Biochemist: The target is a carrier domain-containing protein from Streptomyces, possibly just one domain of it: MTDHHTAPPEPTAPGRVRAVVTEEWSGALGLPRSPQLRGDEDFFEIGGNSMQAIVMLDRIGARLAVEPSVEALYLDGTLDALVEHCEDVVREEHRAGHVTGGRDTGPR

The starting binder is a nanobody: QLQLVESGGGLVQAGGSMRLSCAASGSISLRLMGWHRQAPGKQRELVAAILGGVGAADDSVKGRFTISRDNTKNTVYLQMNSLKVEDTAVYYCARWDGRGGDYHYWGQGTQVTVSS

Structure prediction before any mutation:
Amino acid sequence: MTDHHTAPPEPTAPGRVRAVVTEEWSGALGLPRSPQLRGDEDFFEIGGNSMQAIVMLDRIGARLAVEPSVEALYLDGTLDALVEHCEDVVREEHRAGHVTGGRDTGPR
Amino acid sequence: QLQLVESGGGLVQAGGSMRLSCAASGSISLRLMGWHRQAPGKQRELVAAILGGVGAADDSVKGRFTISRDNTKNTVYLQMNSLKVEDTAVYYCARWDGRGGDYHYWGQGTQVTVSS
Repeated sequence: MTDHHTAPPEPTAPGRVRAVVTEEWSGALGLPRSPQLRGDEDFFEIGGNSMQAIVMLDRIGARLAVEPSVEALYLDGTLDALVEHCEDVVREEHRAGHVTGGRDTGPR
Repeated sequence: QLQLVESGGGLVQAGGSMRLSCAASGSISLRLMGWHRQAPGKQRELVAAILGGVGAADDSVKGRFTISRDNTKNTVYLQMNSLKVEDTAVYYCARWDGRGGDYHYWGQGTQVTVSS
């Protein structure tokens, strides 16, 4: 089955969010695919720079159809924190689409 | 089609400052925007990028160049301070298309010439 990333991921599939974030994280840092990453590693402390971070977040956002906060990454730059943040943003985007009733438009 | 038009380039003495502007024909909100440059005989290189309200500059110009944006004017800026002769290049504004990775919308470029 070929996955089509134009649809937003389901809120109950946190494994997909983690997989996307981990892949882009590794790509931004030039690490091998499926690396043995520790969740407590900080992007900037292991060699990431601000430009890599911005490009990474743009790619994550495009794949997950959301807008992760760049400021959140600067506040806590660990992989686990980024995954949790992206899970929260995906969940909130899905909730906003369902809770607003007859207008199925995303928030601002 | 999104169009990007750079302005603000010209001749400046080394040590001087210059601000480039990039006017977009459509919304640039929430998009990765960047400035690239191409010096004679060199490949085009990304010098600064901005996503949302957070900008970053390449290490080669860090501390001297600052990218910013005004979404109400659909405009991206590059403030260049402490200019060096090595900064002489054509500067291009770009919008990154996150779908599929590598596609950019480019402007026509604006020449910056730094004299010693």

Where do they meet?

Structural biologist: At a mostly helical site. The target offers hydrophobic M51, I54, V55, L57, V70 and Y74 beside charged D58, R59 and E67, and the binder engages it mainly through CDR1 and CDR2. Every structure and binding outcome here is computed, not measured. Numbering is sequential along each chain, and residues are the binder's unless I assign them to the target.

Biochemist: I'm thinking about L51->V, V54->F and G101->R. In CDR2, L51 rests against target I54, L57, D58 and V70, and V54 against target V70 and Y74. G101, in CDR3, has no steady partner. Worth it?

Structural biologist: Probably not; binding is predicted to fall, and no reliable pose emerges. Valine may reach too little of the hydrophobic patch, or the larger replacements may crowd it. The start remains the running best.

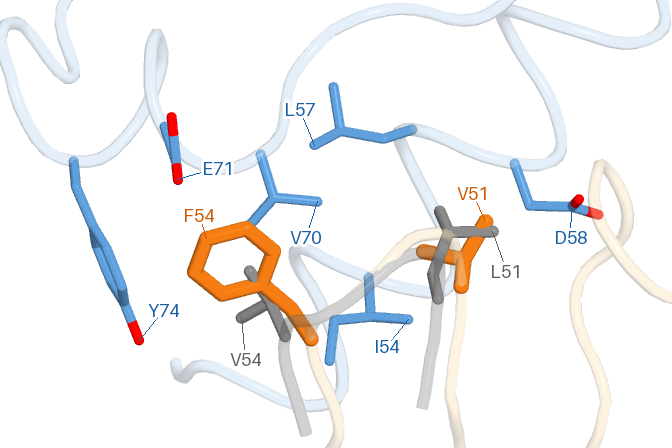
V54->F and L51->V near target I54, L57, V70 and Y74, with old side chains gray, new ones orange and target residues blue. Here and below, any dashes link polar atoms that lie close in one sampled model; a bond that most other predictions lack is treated as absent in the text.

Biochemist: Take I50->L, L51->V and G98->N. Beside L51 and its patch, I50 grazes target I54, while G98 in CDR3 grazes target D58 and A62. True or false: this mutant would outperform the running best.

Structural biologist: False, it is predicted to underperform badly, and its placement is uncertain. Shortening L51 is again a suspect, though the other swaps may contribute.

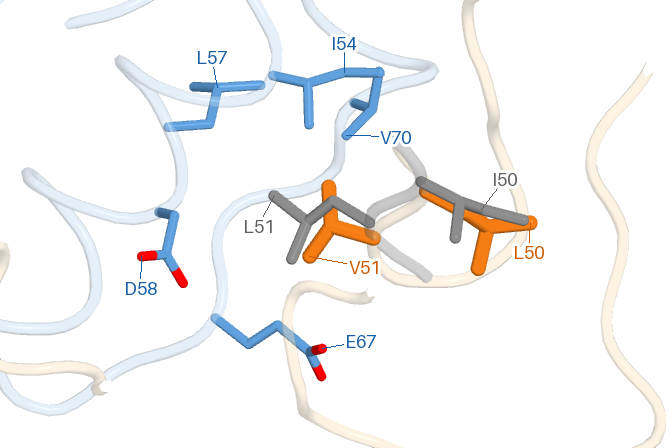
L51->V and I50->L near target I54, L57, D58 and V70.

Biochemist: L30 in CDR1 lies against target E67, and A57 in CDR2 brushes target M51. Do L30->N and A57->Y make a weaker or stronger partner?

Structural biologist: Stronger, the predictions suggest, so both carry forward. N30 keeps the packing and hydrogen-bonds to target E67, Y57 skims target S50 and M51, and A56 gains contact with target I54. An amide probably suits a carboxylate better than leucine does, but either swap could be helping.

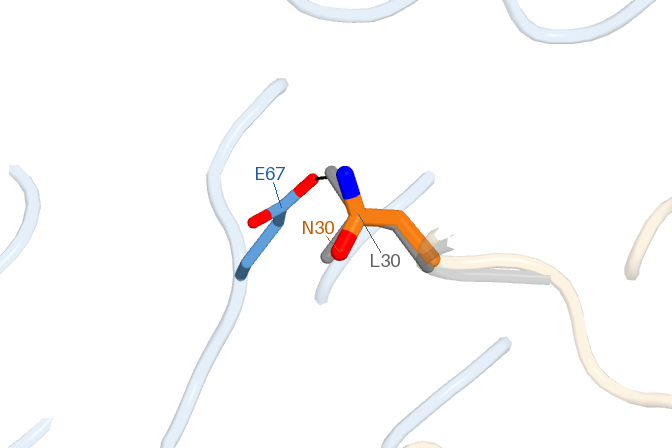
L30->N beside target E67.

Biochemist: N30->L would give up that hydrogen bond, and L32->Y changes a CDR1 leucine nestled against target I54, V55 and D58. Does this mutant lose affinity?

Structural biologist: Yes, predicted affinity is lost. The pose shifts, L30 has no lasting contact, and Y32 misses target V55, although R31 now meets target E67 and L51 meets target L57. The lost bond and the bulkier ring are both plausible causes.

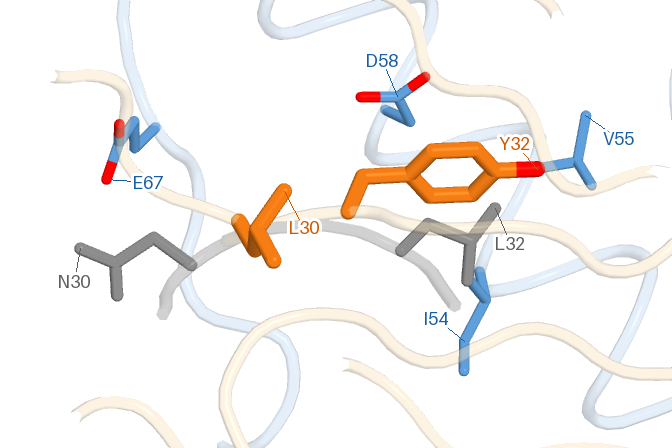
L32->Y and N30->L near target I54, V55, D58 and E67.

Biochemist: S29 in CDR1 makes no consistent contact. Could S29->G give a tighter hold?

Structural biologist: Yes, a tighter hold is predicted, and this becomes the running best. G29 has no steady partner either, but L51 gains packing with target L57, while N30 loses packing with target E67 and keeps its hydrogen bond. Glycine's flexibility may let the loop settle better.

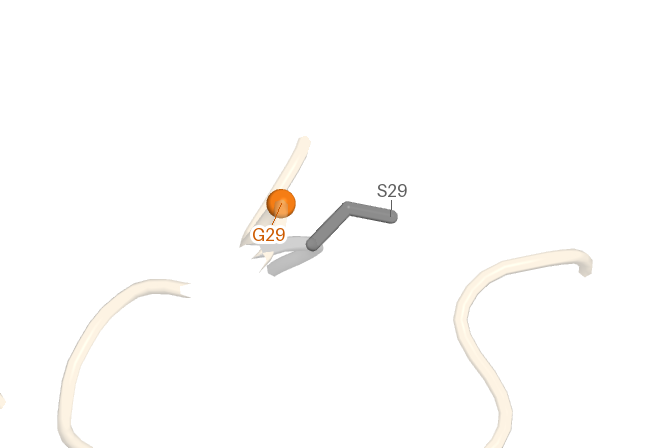
S29->G, with no target residue close enough to draw.

Biochemist: What about H104->A, at a CDR3 position with no regular target contact? Worth it?

Structural biologist: Not for binding; essentially no change is expected. Alanine doesn't engage the target either, and the running best keeps H104.

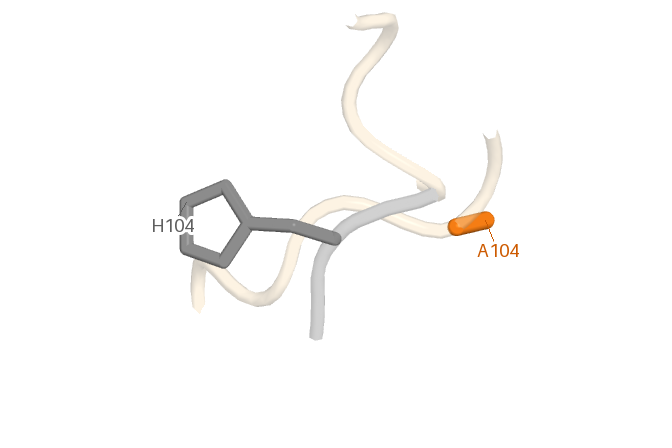
H104->A, with no target residue near enough to show.

Biochemist: Consider L32->H and A49->G. L32 sits on target I54, V55 and D58, and A49 in CDR2 lightly touches target M51 and I54. True or false: this beats the running best.

Structural biologist: False, it is predicted to do far worse, with no dependable pose. Polar histidine may suit that partly hydrophobic surface poorly, and glycine may loosen the base of CDR2.

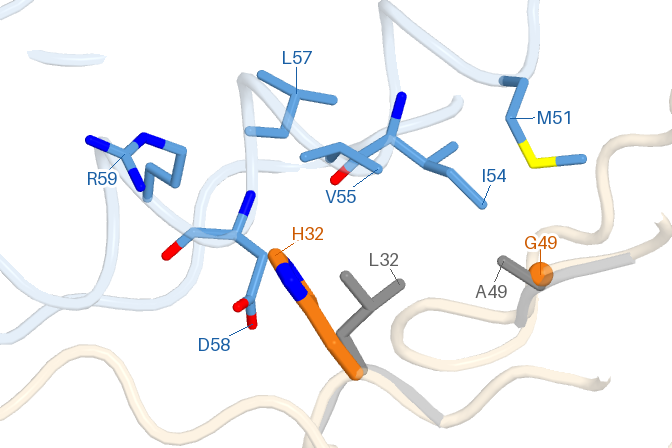
L32->H and A49->G laid onto the earlier design's pose, near target M51, I54, V55 and D58.

Biochemist: In CDR3, take W96->A, Y103->F and H104->A. W96 just reaches target D58, and the others lack steady contacts. Weaker or stronger partner?

Structural biologist: Stronger, by prediction, and all three join the running best. Their own contacts hardly change, but the G101 backbone now hydrogen-bonds to target D58. Removing tryptophan's bulk may let the loop approach, though that swap isn't isolated.

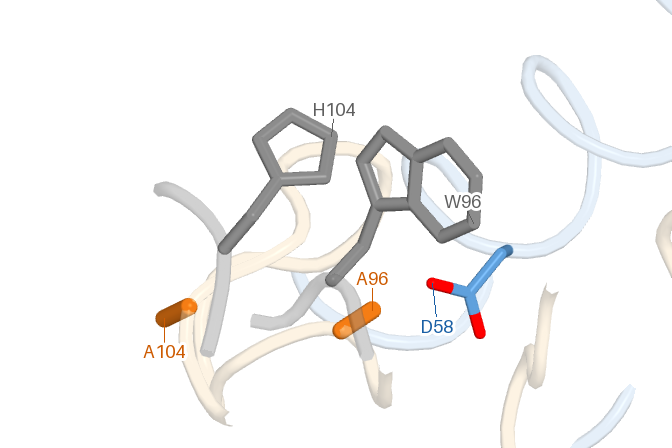
W96->A and H104->A with target D58.

Biochemist: N30 hydrogen-bonds to target E67. Does the N30->I mutant lose affinity?

Structural biologist: Yes, computed affinity drops, so N30 stays. Isoleucine lies against target E67, but its side chain cannot donate a hydrogen bond. As a lone swap, this suggests that the polar interaction matters.

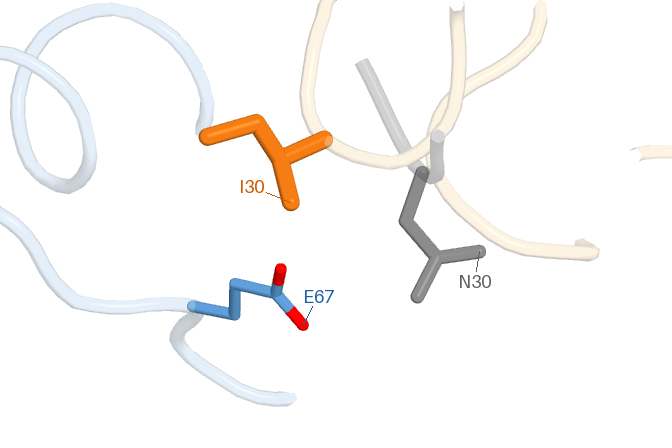
N30->I beside target E67.

Biochemist: A56 in CDR2 fits against target S50, M51 and I54. In CDR3, G100 skims target D58, R59 and A62, and G101 bonds to target D58. Could A56->P, G100->L and G101->R tighten the hold?

Structural biologist: No, a much looser hold is predicted, without a trustworthy pose. Proline may strain CDR2, and replacing the glycines may distort the turn in CDR3.

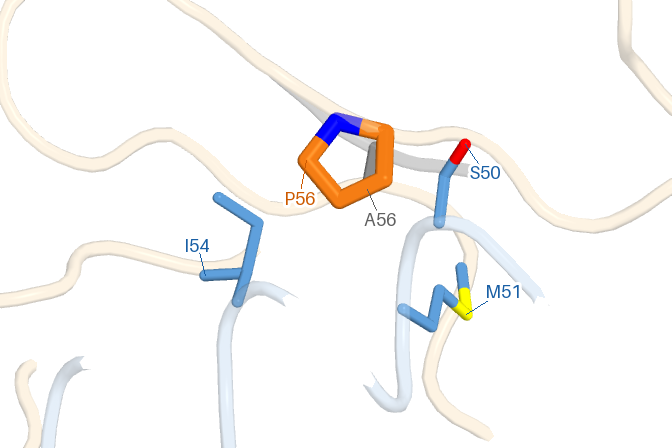
A56->P near target S50, M51 and I54.

Biochemist: I'm considering A96->W, R99->L and A104->K, all in CDR3. A96 brushes target D58, R99 brushes target R59 and A62, and A104 has no steady partner. Worth it?

Structural biologist: Probably not; binding is expected to weaken. L99 settles against target A62, but G101 loses its bond to target D58. That bond appears when W96 goes and vanishes when it returns, suggesting that a small residue there helps position the loop.

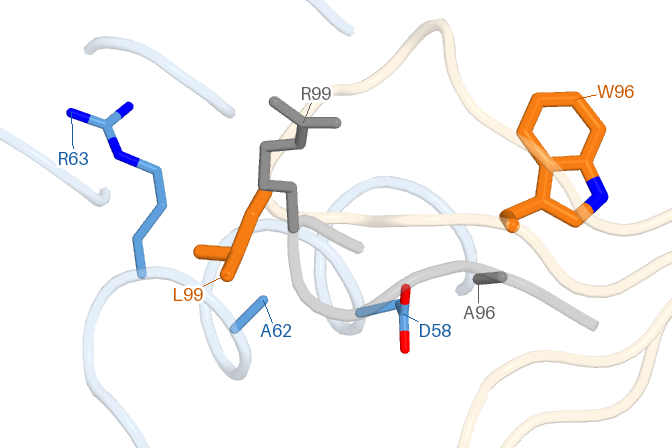
R99->L and A96->W near target D58, A62 and R63.

Biochemist: Now A56->P with D102->N. A56 contacts target S50, M51 and I54, and D102 in CDR3 forms a salt bridge with target R59. True or false: this outperforms the running best.

Structural biologist: False, it falls far behind in the predictions. P56 keeps alanine's contacts, A49 gains packing with target I54, and N102 hydrogen-bonds to target R59. Losing the charge pairing may be costly, as may proline's backbone constraint.

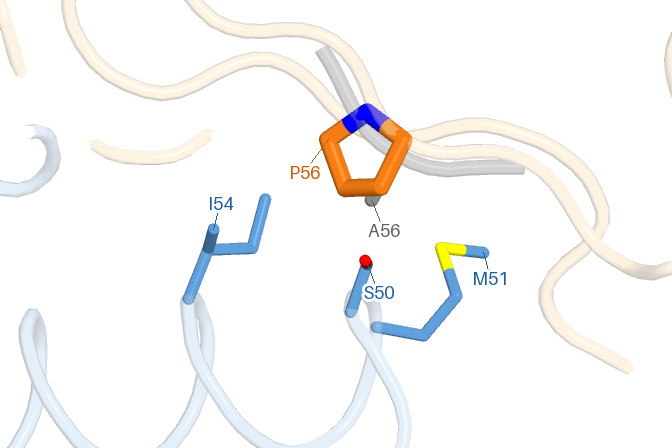
A56->P against target S50, M51 and I54.

Biochemist: L32 covers target I54, V55 and D58, and its backbone, like G101's, bonds to that aspartate. G53 in CDR2 has no stable contact. Do L32->P, G53->E and G101->R make a weaker or stronger partner?

Structural biologist: Much weaker, by prediction, with no convincing pose. Proline lacks a backbone NH to donate, which may matter at position 32, and either glycine swap could disturb its loop.

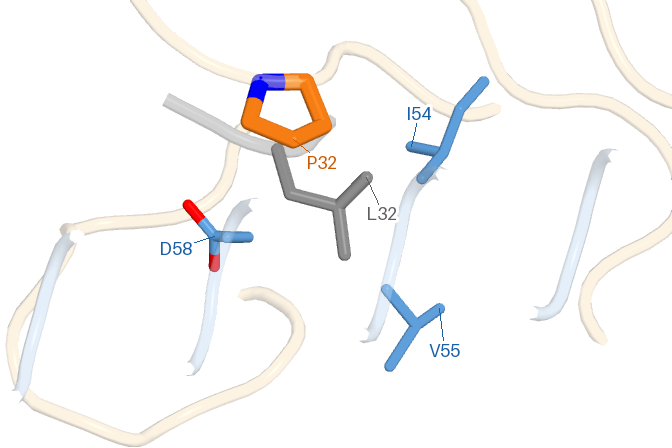
L32->P near target I54, V55 and D58.

Biochemist: N30 bonds to target E67, L51 spans target I54, L57, D58 and V70, and G101 bonds to target D58. Do N30->R, L51->M and G101->D cost affinity?

Structural biologist: Yes, a large loss is predicted, even though R30 forms a salt bridge with target E67 and M51 keeps leucine's partners. Target D58 loses both its bond to position 101 and a salt bridge with R31. D101 only grazes target R59, which the G100 backbone now bonds to, and V54 trades target Y74 for target E71. The new carboxylate may repel target D58.

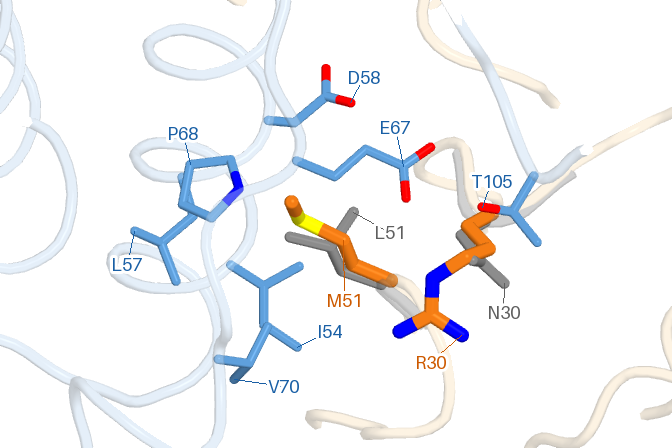
L51->M and N30->R near target I54, L57, D58, E67 and V70.

Biochemist: L32 and L51 cover the patch around target I54, while the L32 and G101 backbones bond to target D58. Could L32->M, L51->T and G101->K give a tighter hold?

Structural biologist: No, the modelled hold is far looser. M32 preserves the packing, but both backbone bonds disappear, K101 merely brushes target D58, and T51 retains only target V70. Threonine is probably too short and polar here, and the missing bonds may add to the loss.

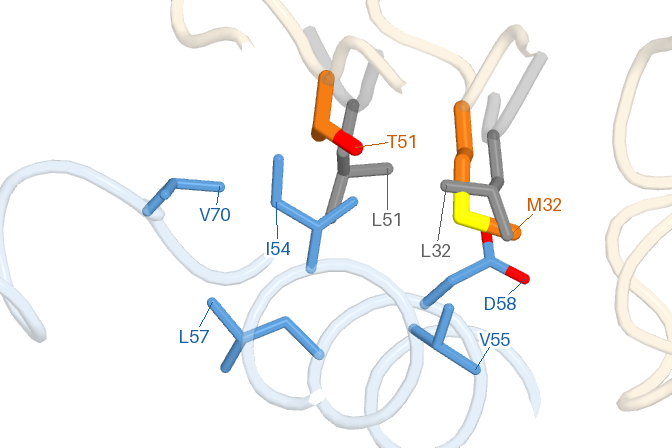
L32->M and L51->T near target I54, V55, L57, D58 and V70.

Biochemist: How about A56->Y and D58->M? A56 is tucked against target S50, M51 and I54, and the binder's own D58, in CDR2, grazes target M51. Worth it?

Structural biologist: Probably not; binding is predicted to fall sharply, and the mutant cannot be placed reliably. Tyrosine may overfill alanine's space, though there are no dependable contacts to confirm that.

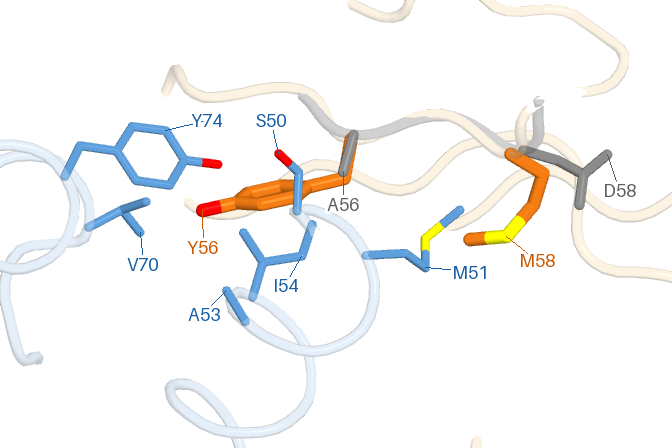
Binder swaps A56->Y and D58->M laid onto the earlier design's pose, near target S50, M51, I54 and Y74.

Biochemist: Which design is best overall?

Structural biologist: The one carrying S29->G, L30->N, A57->Y, W96->A, Y103->F and H104->A. It has a confidently modelled interface and is predicted to bind far better than the start: QLQLVESGGGLVQAGGSMRLSCAASGSIGNRLMGWHRQAPGKQRELVAAILGGVGAYDDSVKGRFTISRDNTKNTVYLQMNSLKVEDTAVYYCARADGRGGDFAYWGQGTQVTVSS

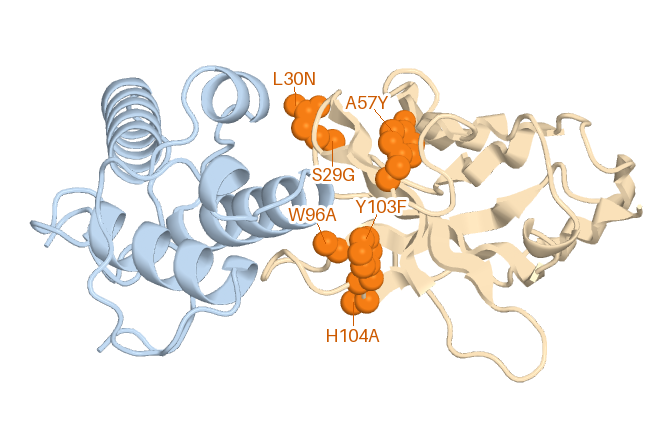
The whole final complex, with the target pale blue, the binder pale orange and side chains that differ from the start as orange spheres.

Biochemist: So what does this target want from a binder?

Structural biologist: The predictions favor a hydrophobic center with well-matched polar contacts beside it. Leucines at 32 and 51 cover the patch around target I54, with small A56 alongside, framework L46 on target M51, and V54 on target V70 and Y74. N30 offers an amide to target E67, acidic D102 pairs with target R59, and target D58 is held by basic R31 and the backbones of L32 and G101. Glycine at 29, and possibly alanine at 96, seem to help through loop shape.

They disfavor a hydrophobic residue at 30. They also argue against replacing L32, L51 or G101, putting proline or tyrosine at 56, or neutralizing D102, although those warnings all come from combined swaps, so individual blame is uncertain.